The surface this minibinder covered ran from a short helix, carrying both hydrophobic and acidic side chains, across a strand to a loop with exposed backbone groups. It belonged to an AMP-binding enzyme C-terminal domain-containing protein from Amniota.

The target, possibly one domain of that protein: SAAWKEPWAGPCAGAELSLCSPRYRIGPFEVESALIEHPAVAEAAVVSSPDPVRGEVVKAFIVVTPAFVSHDREKLTLELQQHVKKATAPYKYPRKVEFVQDLPKTVSGKIQRKVLKNKEWARV

The 88-residue starting binder: GRLERELRRYSLRFLEELLRILRHDRERYRIMRRYYRLIRRSPNMRNYYELQRAAREARHSPDISPAVREFIRIGIRAIHYLAYRIDQ

Backbone model:
């Protein structure tokens, strides 16, 4: 009952379903949530990355599960992108995907998405 | 802080219900009860990410009903959202 409702209110509440609230503008979470549903993804972090045509695009940093460590990275990228398109919308997929061994974390285990984002934007 | 307390409370409620569901599945019950104990004791974010991964594995089991699969999916997404907010 209450335990399985999303804490940001359910879809019938309206605002949390994305289209009526500021949270809709946090597309990175939607993409990240879709990515972790794929069997190849152990951990994911999604940030913005600079793009000369679009200004910025969505980039995913992926830690793969052991079962997928030996899979072709280009094919896996396409598979993950297609997965996110199906789960969200045709244009809401990470245009960039980078496979990493670890995501940066604090001592308490918090994923440091700002570290990844700052690295992406530092080259400008 | 408030989000950490909310994440802990939500996760424990999720696990209480999941343990009731899994009461006849000895191996999955044992795994989830371990996370219940860990989360009650520790505020470490790694415990929530590990719970998320373990619940995901349980969700893909062929002997889990569609209703239970959906319950687990909602719980995983909620835990991920709260952890995401905390990590920002």
């Amino acid at each position: 009952s209450a335990a399985w409702k999303e804490p940001w209110a359910g879809p019938c509440a309206g605002a949390e379903l994305s289209l009526c609230s500021p949270r809709y503008r946090i597309g990175p979470f939607e993409v990240e949530s879709a990515l972790i549903e794929h069997p190849a993804v152990a951990e994911a972090a999604v940030v913005s990355s600079p793009d000369p045509v679009r200004g910025e695009v969505v980039k995913a940093f992926i830690v793969v599960t052991p079962a997928f460590v030996s899979h072709d990275r280009e094919k896996l990228t396409l598979e993950l992108q297609q997965h996110v398109k199906k789960a969200t919308a045709p244009y809401k997929y990470p245009r960039k995907v980078e496979f990493v061994q670890d995501l940066p974390k604090t001592v308490s285990g918090k994923i440091q998405r700002k570290v990844l984002k700052n690295k992406e934007w530092a080259r400008v | 802080g408030r989000l950490e307390r909310e994440l802990r409370r939500y996760s424990l409620r999720f696990l209480e219900e999941l343990l009731r569901i899994l009461r006849h599945d000895r191996e999955r019950y044992r795994i989830m009860r371990r996370y219940y104990r860990l989360i009650r004791r520790s505020p470490n974010m790694r415990n929530y990410y590990e719970l998320q991964r373990a619940a995901r594995e349980a969700r893909h089991s062929p002997d889990i009903s569609p209703a239970v699969r959906e319950f687990i999916r909602i719980g995983i997404r909620a835990i991920h959202y709260l952890a995401y907010r905390i990590d920002q």

Structures and outcomes alike were computed, not measured in an assay. Initially, binder helix 3 met the target's loop at V107 to I111, while helix 4 lay across the target's F29 to I36. Each mutant was made from the working design, the best one up to that point.

The first mutant swapped R to Y at position 13 and Y to R at position 84. Predicted affinity was far lower. Binder R13 had made no steady contact, whereas Y84 on helix 4 had rested against target F29, E32 and R113. No reliable complex emerged, plausibly because arginine gave up ring packing and put a positive charge beside R113.

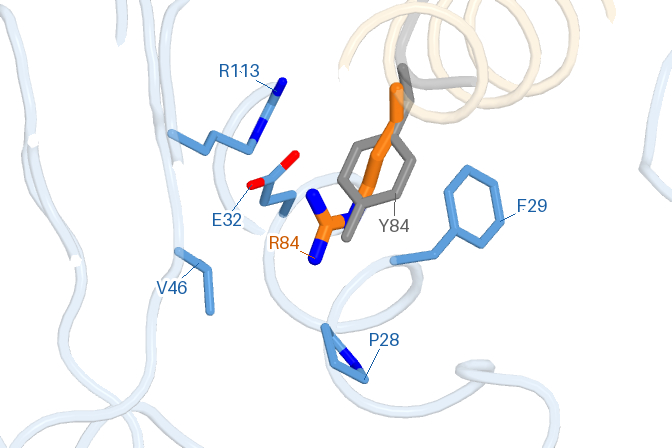
Y to R at position 84, with the old side chain gray, the new one orange, and target residues including F29, E32 and R113 blue. Dashes in these pictures mark polar contacts in a single prediction; the text follows the consensus of the predictions, so the two can differ.

With Y to V at position 49 and L to F at position 82, computed binding went down. On helix 3, Y49 had leaned on target I111, but the shorter valine only grazed target A42 and E43. Binder M45 also lost its backbone hydrogen bond to target S108. A new contact from F82 to target P7 apparently did not compensate.

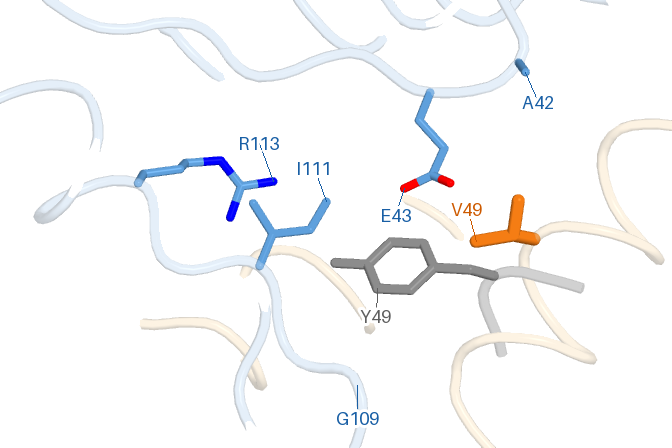
Y to V at position 49, with target A42, E43 and I111.

Next came R to K at position 73, H to K at position 80 and Y to P at position 81. They were expected to reduce affinity severely, and the binder could not be placed with confidence. Its H80 had nestled among target F29, E32, S33 and I36, hydrogen bonding to E32, while Y81 had covered target W8 and F29. Both rings were gone, and proline probably disrupted helix 4.

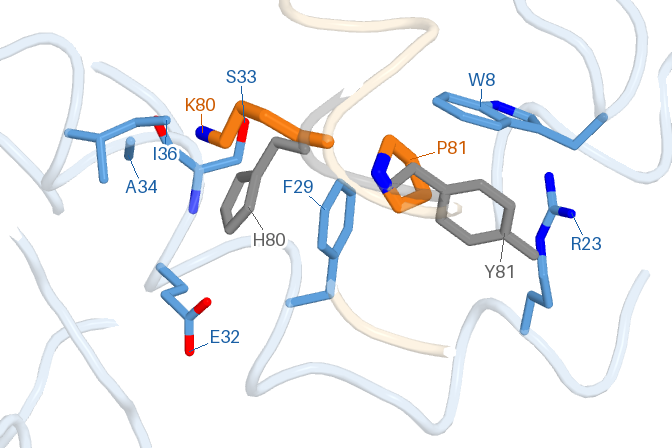
H to K at position 80 and Y to P at position 81, overlaid on the earlier pose near target W8, F29 and E32.

Swapping H to S at position 80 and I to Y at position 86 sent computed binding sharply down. Of the histidine's target partners, the small serine kept only F29, and Y86 lost the isoleucine's contact with target K110. The binder shifted, and its M45 came off the target loop. Either swap could have contributed.

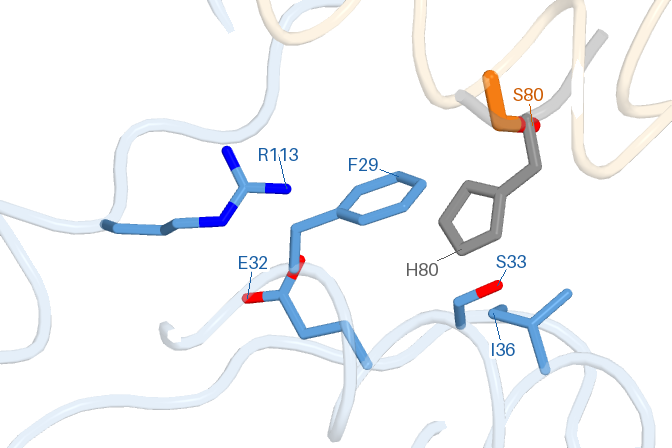
H to S at position 80, facing target F29, E32, S33 and I36.

For M to N at position 45, R to W at position 77 and Y to V at position 84, predicted affinity was much lower. All three were interface positions: M45 had lain along the target loop, R77 had formed a salt bridge to target E6 and a hydrogen bond to S33, and Y84 had supplied ring packing. Without a trustworthy structure or single swaps, their effects could not be separated.

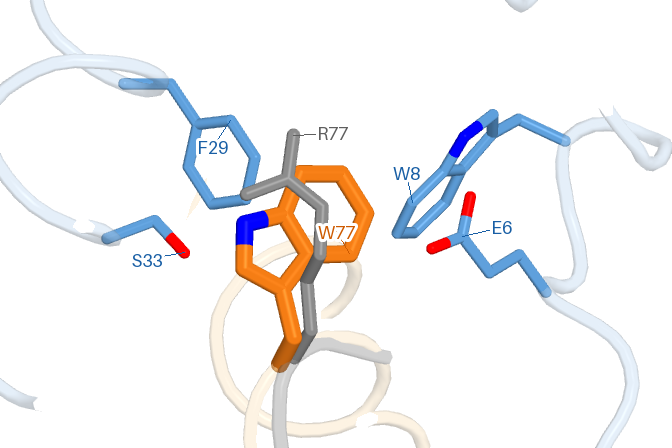
R to W at position 77, overlaid on the earlier pose with target E6, W8, F29 and S33.

The pairing of F to Q at position 71 and I to M at position 76, both on helix 4, was expected to enhance affinity. The local contacts did not explain why: Q71 met target W4 as phenylalanine had, and M76 had no steady partner. A shift in pose may have mattered, bringing binder Y10 to target W8, binder I21 to W4, and binder R53 into a hydrogen bond with the A42 backbone. This became the working design.

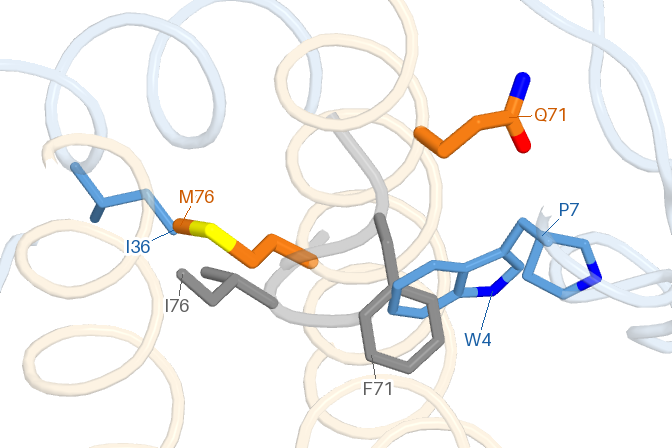
F to Q at position 71 and I to M at position 76, with target W4, P7 and I36.

After E to R at position 17, D to H at position 25 and Q to F at position 71, computed binding fell a long way. Binder positions 17 and 71 still touched target W4, and loop position 25 still had no steady contact. The pose moved, however, and the backbone hydrogen bond from binder M45 to target S108 broke, a possible cause that no single swap accounted for.

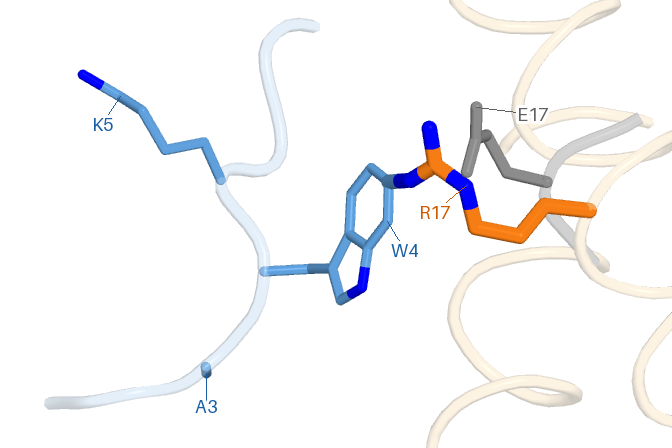
E to R at position 17, beside target A3, W4 and K5.

Another mutant combined E to D at position 17, I to V at position 72 and Y to P at position 84. Its predicted affinity was far lower, with no dependable pose. The first two swaps merely shortened side chains touching target W4. Proline seemed the likelier culprit, since it removed the ring against target F29, E32 and R113 and tends to break helices.

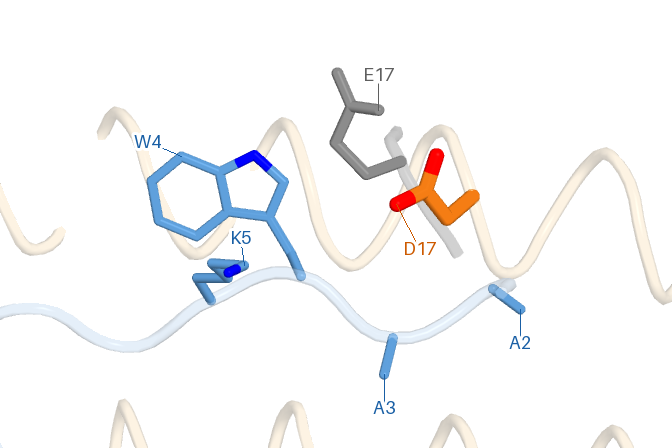
E to D at position 17, near target A2 through K5.

With E to R at position 17, R to N at position 56 and I to R at position 74, computed binding went up. On helix 3, R56 had hydrogen bonded to the backbone of target I36, H38 and V41. The shorter asparagine bonded to that of I36 and E37, and in the shifted pose binder R59 reached the E37 backbone too, perhaps a better fit to the end of the target helix. Binder R17 stayed on target W4, and R74 only brushed target E6. All three swaps were carried forward.

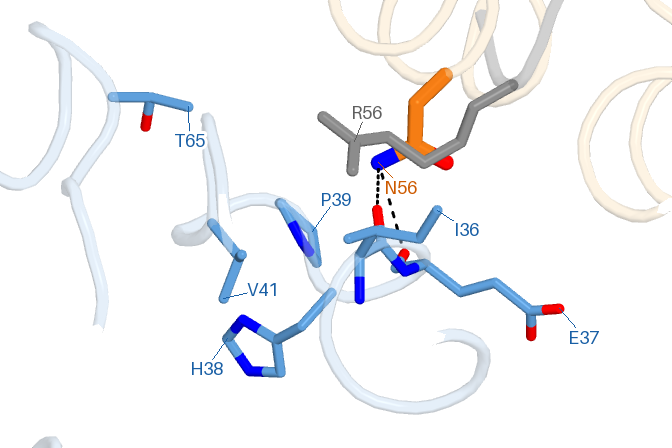
R to N at position 56, with target I36, E37, H38 and V41.

Changing Y to F at position 49 and I to L at position 72 was expected to reduce affinity greatly. In the working design, Y49 lay against target K105 and I111 and hydrogen bonded to the I111 backbone. Phenylalanine, lacking the hydroxyl, held no steady contact. Binder position 72 skimmed target W4 either way, which pointed toward the missing hydroxyl.

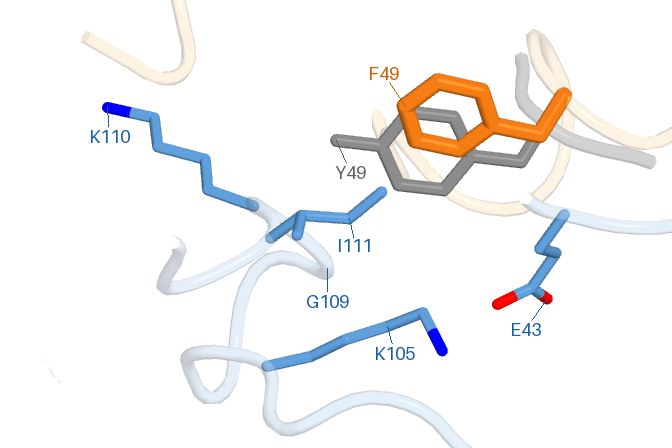
Y to F at position 49, near target K105 and I111.

Predicted affinity dropped steeply after Y to A at position 81 and D to M at position 87. Alanine removed the ring that had met target W8 and F29. Methionine could not reproduce the aspartate's salt bridge to target R113, nor was it suited to hydrogen bonding with the I111 backbone. No convincing complex formed, and either loss might have been responsible.

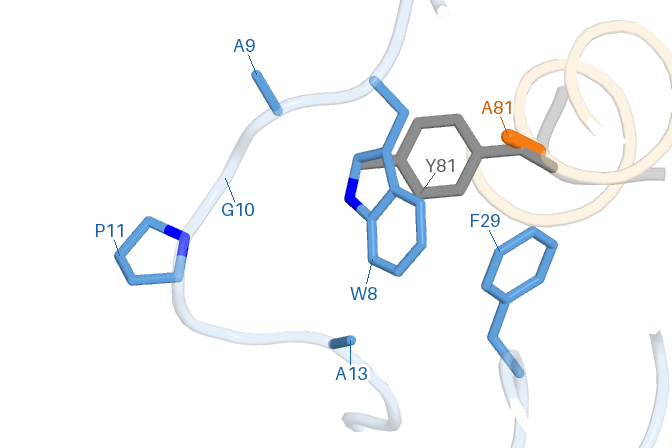
Y to A at position 81, with target W8 and F29.

The next swaps were R to Y at position 17, R to H at position 74 and H to R at position 80. Computed binding went far down. Binder Y17 and H74 gained contacts with target W8, and R80 formed a salt bridge to target E37. But the pose shifted, and the hydrogen bonds from position 80 to target E32 and from N56 to target I36 disappeared, suggesting that the new contacts were a poor exchange.

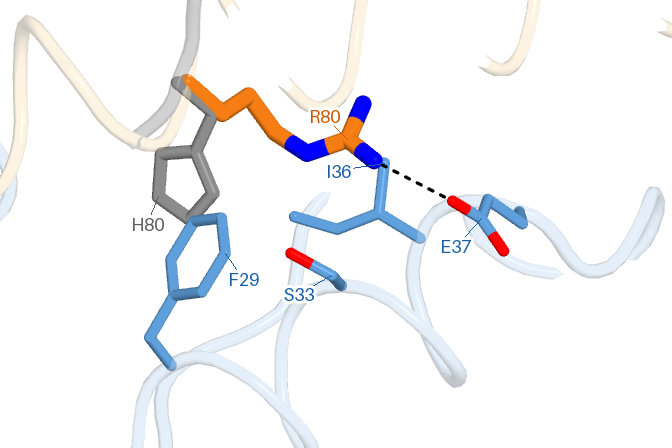
H to R at position 80, with the old binder overlaid on the new pose beside target F29, S33, I36 and E37.

Y to F at position 49 returned alongside L to I at position 82, and predicted affinity was much lower. This time the ring stayed on target I111, though without the hydrogen bond, and I82 lost the leucine's contact with target W8. Two large losses with different companion swaps strengthened the case for the tyrosine hydroxyl, without isolating it.

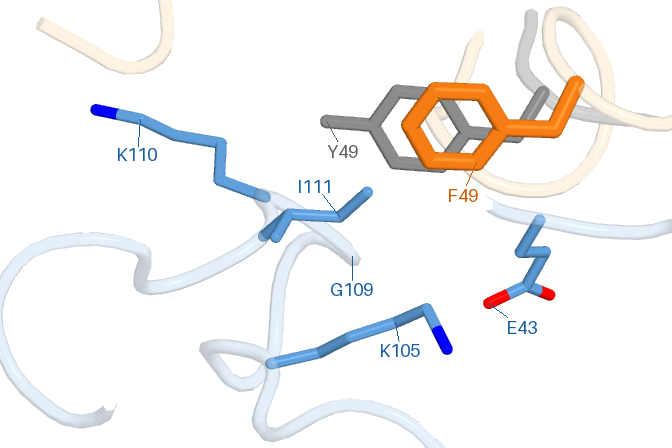
Y to F at position 49, with target K105, G109, K110 and I111.

For Q to L at position 52 and Q to F at position 71, predicted affinity was higher. On helix 3, Q52 had scarcely reached target I36, but leucine settled against it, as did binder M76. Meanwhile binder positions 14, 17 and 71 lost contact with target W4. Better burial of the hydrophobic I36 was a reasonable explanation, although leucine was never tried alone. Both swaps entered the working design.

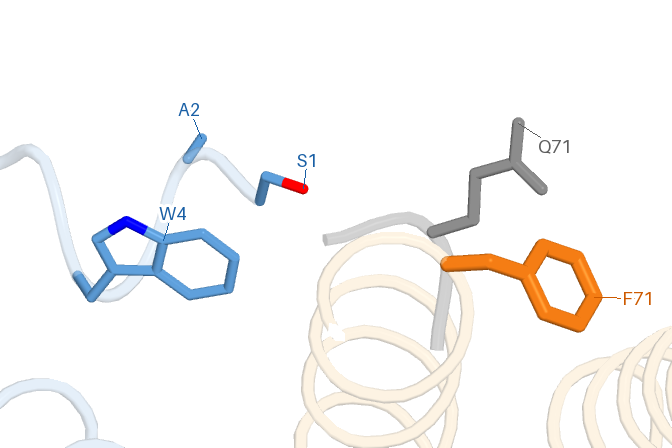
Q to F at position 71, with target S1, A2 and W4.

Together, R to K at position 46, R to L at position 53 and Y to S at position 84 were expected to reduce affinity drastically. Binder R46 had hydrogen bonded to the backbone of target V107, and R53 had formed a salt bridge to target E43. Leucine removed that charge and serine removed the ring at 84. As with every other replacement of Y84, the binder's placement became uncertain.

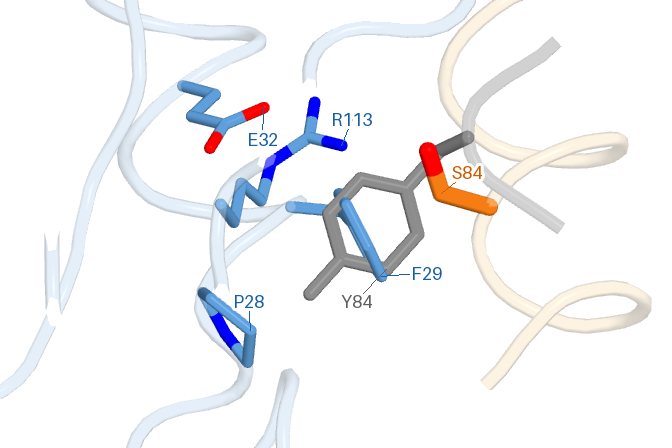
Y to S at position 84, beside target P28, F29, E32 and R113.

Swapping H to N at position 60 and A to E at position 67 left computed binding about the same. Binder N60 kept the contact with target P39 but lost the hydrogen bond to the E37 backbone, and E67 found no steady partner. New packing of binder R59 on target E37 and binder Y81 on target W8 may have offset the loss. Neither swap was kept.

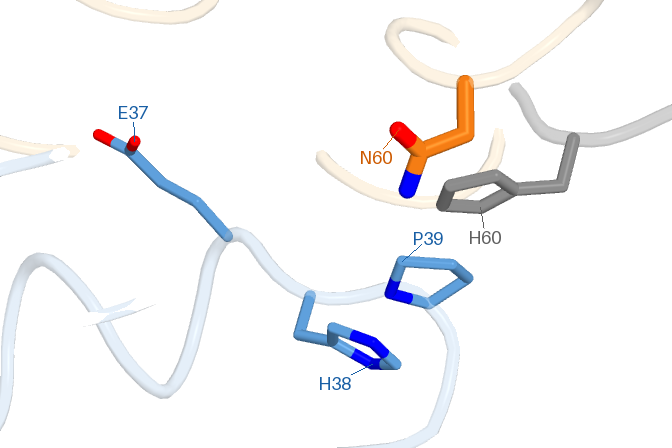
H to N at position 60, near target E37, H38 and P39.

The best design overall was the mutant that introduced L52: GRLERELRRYSLRFLERLLRILRHDRERYRIMRRYYRLIRRSPNMRNYYELLRAANEARHSPDISPAVREFIRRGMRAIHYLAYRIDQ

It carried R17, L52, N56, R74 and M76, with position 71 back at its original F. Its modelled interface was confident, and its predicted affinity was far higher than at the start.

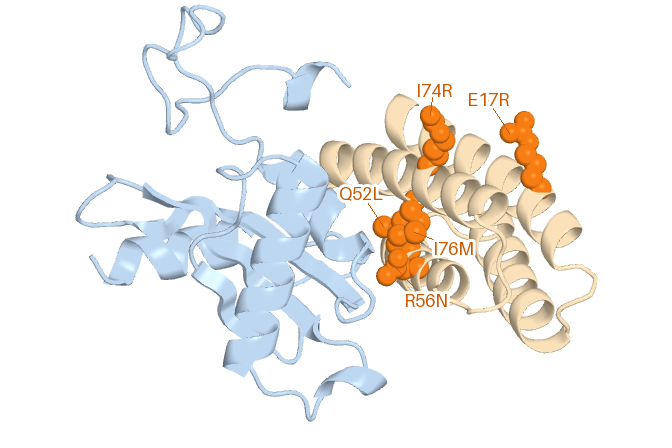
The final complex, with the target pale blue, the binder pale orange and side chains that differed from the start as orange spheres.

On binder helix 4, the predictions favored H80 hydrogen bonding to target E32, the aromatic Y81 and Y84 around target F29, and an acidic D87 opposite target R113. On helix 3, they favored M45 and R46 along the target loop, tyrosine with its hydroxyl at 49, and a basic R53 facing target E43. Target I36 appeared to suit hydrophobic neighbors at binder positions 52 and 76, with a compact polar residue at 56 bonding to its backbone. Contacts with target W4 seemed dispensable. Because swaps always came in groups, these preferences remained inferences, but the predictions argued against proline in helix 4 and against replacing binder Y49, H80 or Y84, even by a swap as mild as Y to F at position 49.